Designing a minibinder against a DUF6270 domain-containing protein

The surface covered by the binder combined exposed aromatic rings, a hydrophobic patch formed largely by strands, and a stretch of loops and helices bearing positive charges. It belonged to a DUF6270 domain-containing protein from Staphylococcaceae, possibly one domain of a longer chain.

Target sequence: MTVKIATIGSCVVRDNFNTKFNPYYKEYFNLVAHHHQSALPSLMSNPTKFSKVDNYNKTTKFRKQHIQNEFSKQFLQRLKDTNPDYIILDLYADIKFGVVMFDENTYITNNIQYKYLPELQKKSTLNIYENFEEYFKLWKNSVDELFEFFHNELPKSKIILLNARYHNKFKDNSTLDEWRQNKGIKCLDIKMMNQKWDILDNYIENNFDVFKINMKSDK

Starting binder, 63 residues: MDKIIIILIFRLQQFANRVERAGGGFRNDDSFIDYLRIFGTDDDEDIIEYIVRFQRKLFEIIR

The binder had three helices. Helix 1 lay along target Y24 and Y28, helix 2 ran past target V12 and Y92, and helix 3 reached the strands around target I213. Each design introduced one or more replacements into the running best and was compared with it. All structures and outcomes were computed, and none was confirmed by experiment.

If I4R/I38L was made, the binder was predicted to bind the target better. Binder R4 kept the contact with target Y28 and added a hydrogen bond to it through the backbone. In helix 2, leucine stayed against target V12 and Y92, reached W197 and formed a backbone hydrogen bond to target H167. Leucine branches farther from the backbone than isoleucine and may have fitted this aromatic site more easily, although either replacement could have supplied the gain. Both were carried forward.

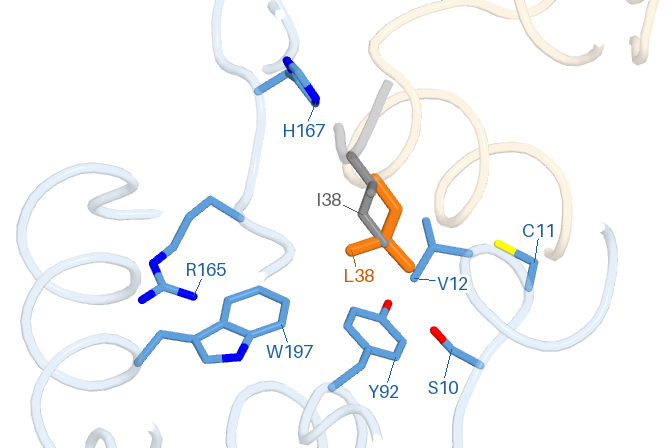
I38L near target V12, Y92, H167 and W197, with the old side chain in gray, the new one in orange and target residues in blue. Each close-up shows one of several predicted models, with close polar atoms joined by dashes; the text follows the consensus of the predictions, so the two can differ.

For predicted binding to the target, G40H/I51L/L58F was very harmful. The larger ring at binder position 58 added target I5, I88 and I160 to its neighbors, L51 exchanged target N22 for D15, and H40 only grazed target F170. However, the binder shifted, and its D34 lost hydrogen bonds to target Q37 and Y92. Extra bulk in helix 3 may have displaced helix 2. The design was dropped.

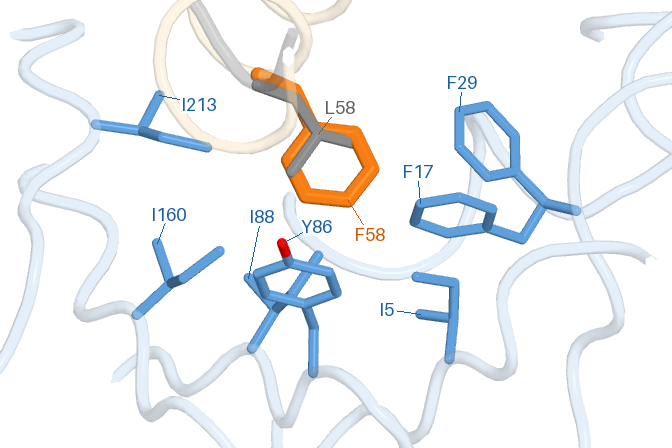
L58F among target I5, F17, F29, I88, I160 and I213.

The L8V/R18H/L38F/F59Y variant probably bound the target worse, by the prediction, and was discarded. The shorter V8 no longer reached target Y24, and H18 lost the arginine's hydrogen bond to that tyrosine. Binder F38 gained target C11 but gave up W197 and the backbone bond to H167, while Y59 lost steady contact with target Y28 and F29. Every replacement cost something, so none could be singled out.

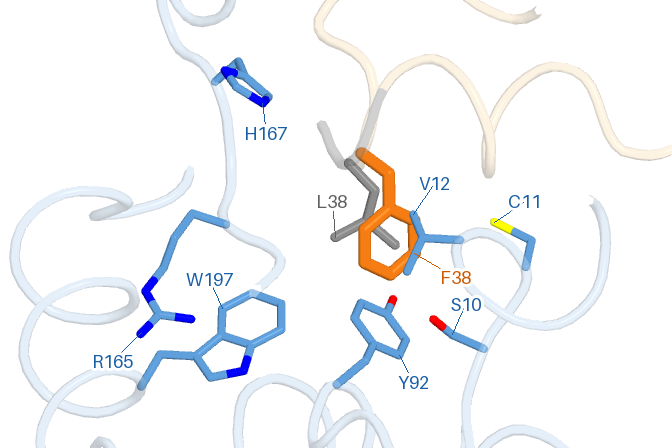
L38F near target C11, V12, Y92, H167 and W197.

The I33T/D34M/L38V/F39S variant was scored against the running best, and its predicted binding was judged about equivalent. Binder T33 and M34 had no lasting target contacts, which removed the hydrogen bonds from D34 to target Q37 and Y92. S39 gave up the phenylalanine's contacts with target C11 and V12. V38 lost the backbone bond but remained against target V12, Y92 and W197 and added Y166. The contacts did not explain why the losses cost so little. The running best stayed.

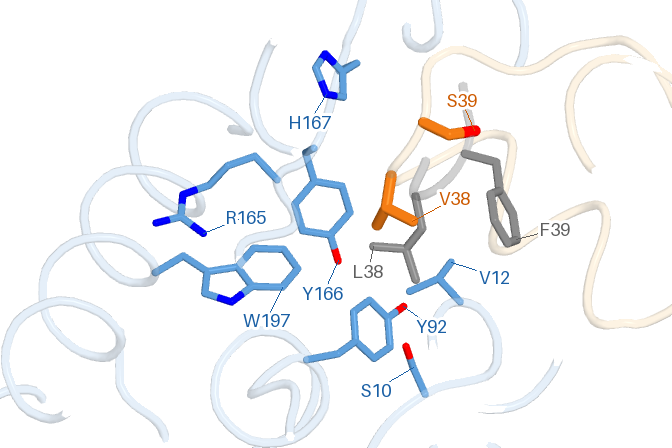
L38V/F39S near target V12, Y92, R165, Y166, H167 and W197.

For modelled binding to the target, F32W/D46Y/R53H/I61Y was severely detrimental, and the design was rejected. The binder could no longer be placed reliably, so only the old contacts could be read. Binder D46 and R53 had formed salt bridges with target K171 and D218, F32 had rested on target W179, and I61 had sat among target I160, F211 and I213. Removing charge partners while enlarging hydrophobic side chains may have been too much at once.

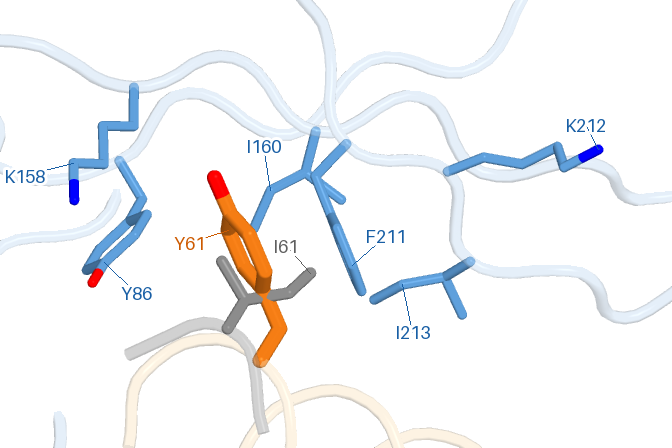
I61Y near target I160, F211 and I213.

When S31T was put into the binder, predicted affinity for the target held. Neither serine nor threonine made a steady target contact from this helix 2 position, so the added methyl group apparently had little to act on. Serine was retained.

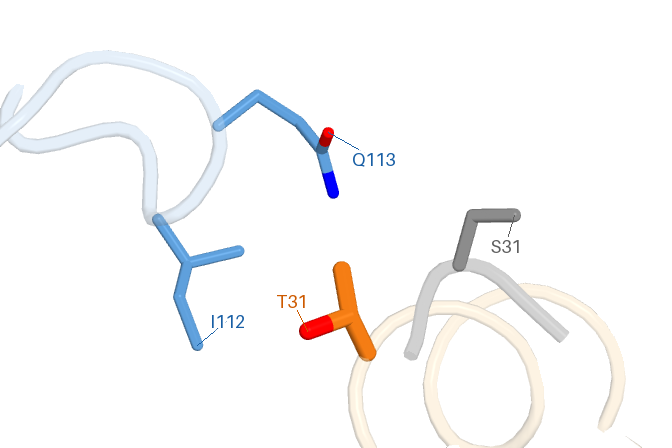
S31T with target I112 and Q113.

If R37E was made, the binder was expected to bind the target better. The arginine in helix 2 had placed a positive charge near target K96 and R180. Glutamate formed salt bridges with both, while keeping the hydrogen bond to target Y92 and the backbone pairing with target H167. Because this replacement came alone, the gain was its own, most plausibly from turning repulsion into attraction. It joined the running best.

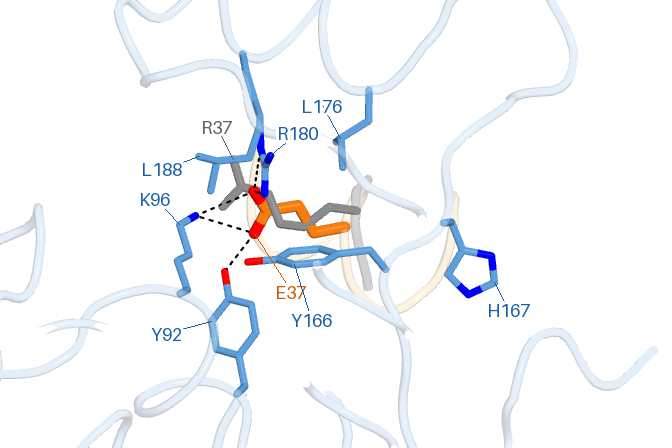
R37E among target Y92, K96, Y166, H167 and R180.

For computed binding to the target, D30E/L36A/R53K was beneficial. Binder D30 had paired with target R63, whereas the longer E30 lay against target C11 and hydrogen-bonded to H36. Its neighbor, binder S31, now touched the target too. A36 kept the contacts with target F170 and W179 despite its small size, and K53 made firmer contact with target M215. The start of helix 2 may have settled more closely onto the surface, but the contributions could not be separated. All three were kept.

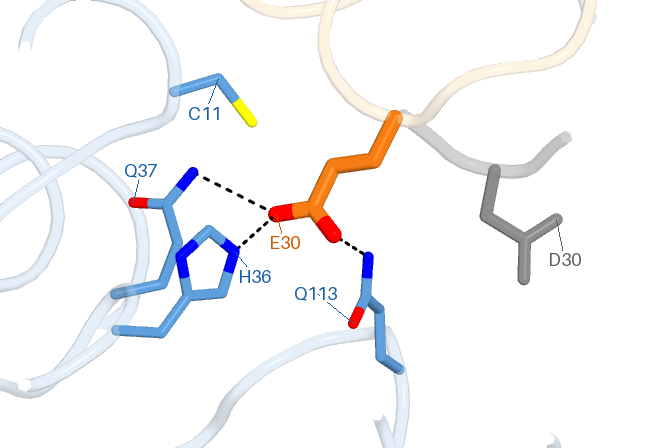
D30E near target C11, H36 and Q37, with the old binder laid onto the new pose.

The F32Q/T41V/I62L variant probably bound the target about equally, as modelled. Binder F32 had only brushed target W179, and glutamine made no steady contact. Position 41 stayed at the fringe of target F170, and L62 met target F29 and Y86 just as isoleucine had. Peripheral changes and a conservative hydrophobic exchange seemed to alter little, and none was adopted from this design.

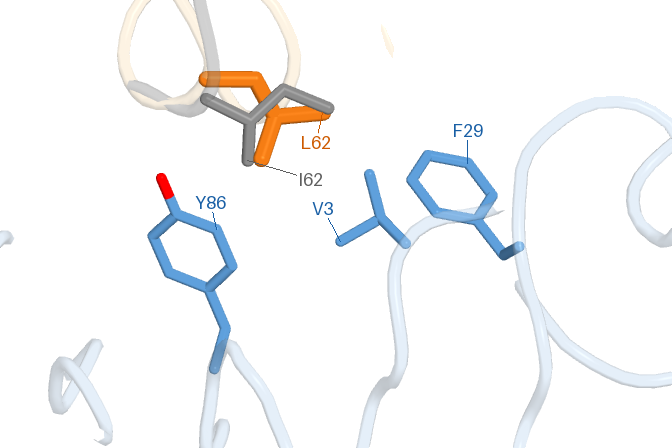
I62L near target V3, F29 and Y86.

The F15Y/F32Q/F54I/F59W variant was scored against the running best, and its predicted binding was judged better. Binder Y15 kept target P23, added F21 and hydrogen-bonded to the backbone of target K20, something phenylalanine, lacking a hydroxyl, could not do. W59 offered a broader ring to target Y28 and F29, while Q32 remained marginal. The smaller I54 gave up target I88 and I213, but binder L58 now reached I88, suggesting a rearranged fit along helix 3. The four replacements shared the credit and were carried forward.

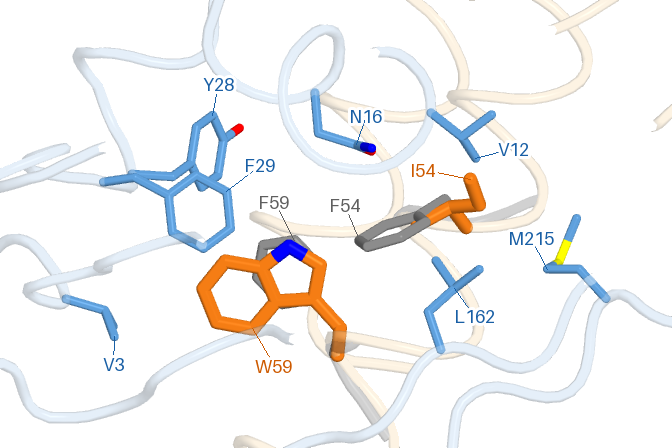
F54I/F59W near target N16, Y28, F29, L162 and M215.

For predicted binding to the target, I7E/A16L was detrimental. Binder E7 made a hydrogen bond to target Y28, which isoleucine had scarcely touched, but binder R4 lost its backbone bond to the same residue. Position 16 had no steady target contact before or after. This exchange of bonds did not clearly explain the decline, and the pair was dropped.

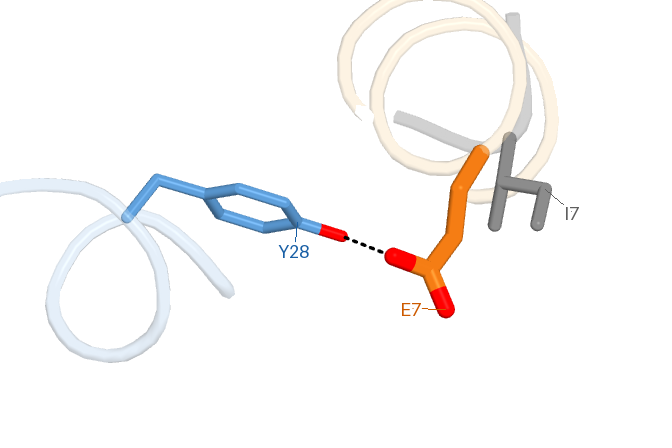
I7E beside target Y28.

When L8G/I51Q was put into the binder, predicted affinity for the target fell. Glycine removed the side chain that had covered target Y24 and Y28, and binder L12 also lost Y24. Glycine tends to destabilize helices as well. Q51 made hydrogen bonds with target N16 and the backbone of V12, but left target F21. The new polar contacts apparently did not repay the lost hydrophobic ones, and the running best was unchanged.

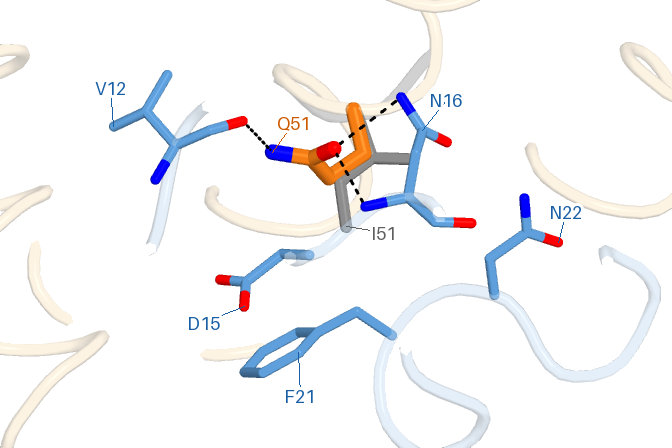
I51Q near target V12, D15, N16 and F21.

If R11E/F26Y/F39S was made, the binder was predicted to bind the target far worse. Binder E11 lost the salt bridge to target E27 and put a negative charge in its place. Y26 kept target K20 but lost F21, and S39 lost target V12 and M215. Since F39S had appeared earlier in a neutral design, the charge reversal was a reasonable suspect, though the backgrounds differed and it was never tested alone. The design was discarded.

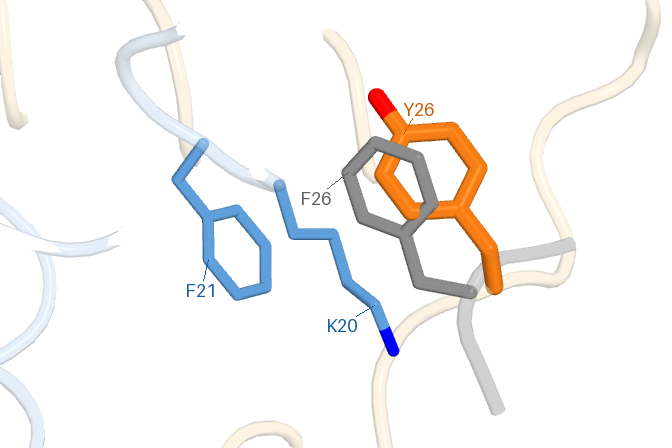
F26Y beside target K20 and F21.

For modelled binding to the target, I47V was inconsequential. Valine in helix 3 still touched target F21, so the extra carbon of isoleucine seemed dispensable. Contacts elsewhere were reshuffled without net benefit, and isoleucine stayed.

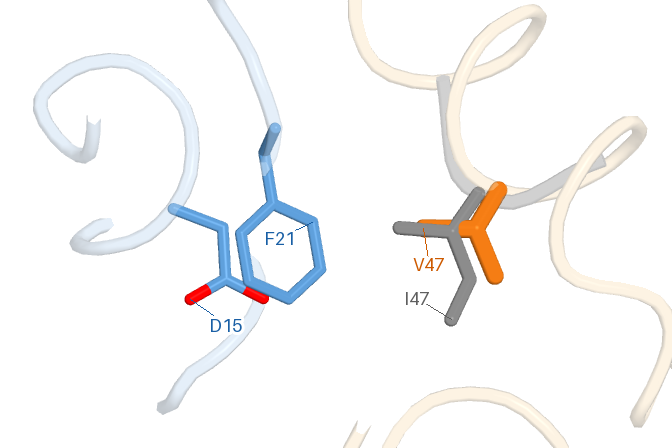
I47V near target D15 and F21.

The Y35F variant probably bound the target about equally, according to the prediction. Both rings lay against target V12, and phenylalanine also touched target D15. The tyrosine had hydrogen-bonded to D15 in some earlier structures but not in the running best, which may explain why its hydroxyl could be spared. The replacement was not adopted.

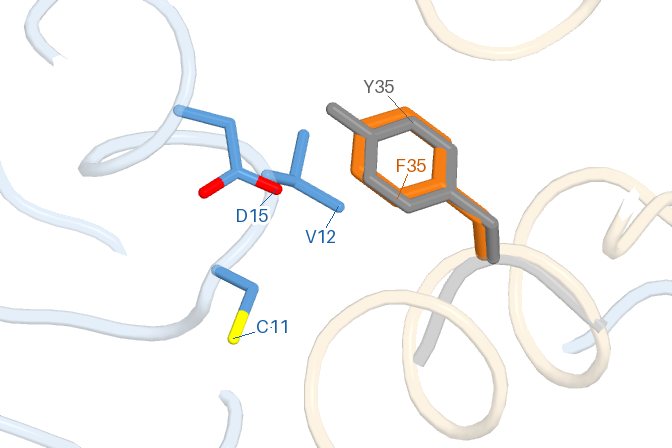
Y35F near target C11, V12 and D15.

The Y15L/L38I variant was scored against the running best, and its predicted binding was judged worse. Binder L15 kept only target P23, losing F21 and the hydrogen bond to the K20 backbone. I38 retained target Y92 and W197 but exchanged Y166 for A164. The result fitted a preference for tyrosine at 15, leucine at 38, or both, and those residues were retained.

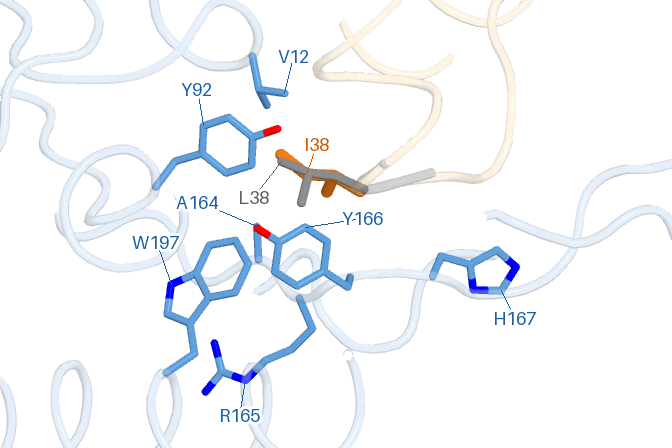
L38I near target Y92, A164, Y166 and W197.

For computed binding to the target, L8W/D34Y/A36Y/E37W was detrimental. Binder W8 spread across more of the surface around target Y24 and Y28, and Y34 and W37 also found new neighbors, while Y36 lost target W179. However, the salt bridges from binder D34 to target K96, and from binder E37 to target K96 and R180, disappeared. Broader aromatic contact probably could not substitute for matched charges, and the design was rejected.

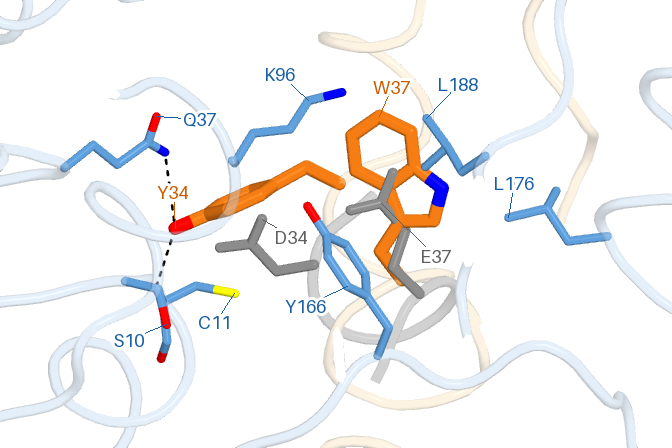
E37W/D34Y near target C11, Q37, K96, Y166 and L176.

The best design overall was therefore the one completed by F15Y/F32Q/F54I/F59W, which also carried I4R/I38L, R37E and D30E/L36A/R53K. It was predicted to bind far better than the starting binder, with a confidently modelled interface.

Final binder: MDKRIIILIFRLQQYANRVERAGGGFRNDESQIDYAELFGTDDDEDIIEYIVKIQRKLWEIIR

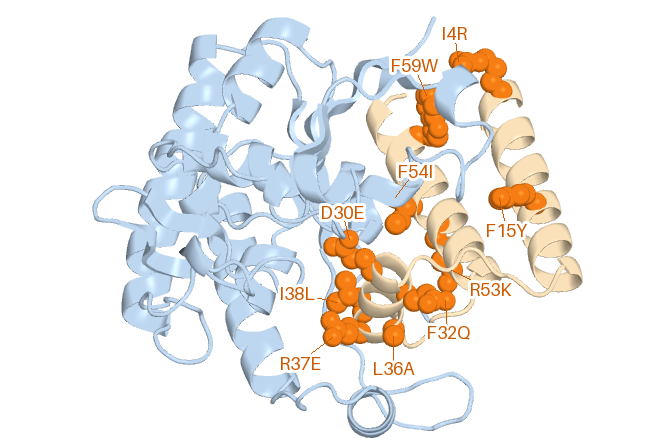
The whole final complex, with the target in pale blue, the binder in pale orange and side chains that differ from the start as orange spheres.

The predictions most clearly favored glutamate at binder position 37, facing target K96 and R180, the only gain traced to a single replacement. Nearby, they favored leucine at 38 against target Y92, Y166 and W197, although valine appeared in a neutral design. Binder E30 and D34 added polar contacts, but the neutral design containing D34M suggested that aspartate there was not always essential.

Along helix 1, the favored arrangement was arginine at 4 and leucine at 8 against target Y28, arginine at 11 paired with target E27, and tyrosine at 15 reaching the target K20 backbone. Along helix 3, it was aliphatic side chains at 51, 54, 58, 61 and 62, covering the surface from target F21 to the strands, with tryptophan at 59 against target Y28 and F29. These preferences rested on combined replacements and were less certain. Binder positions 31, 35 and 47 each tolerated a conservative change made alone.

The predictions argued against a positive charge at binder position 37 and, more tentatively, against a negative charge at 11, a shortened side chain at 8, and aromatic rings at 38, 58 or 61. Throughout, they favored matched charges and side chains sized to their sites over added bulk.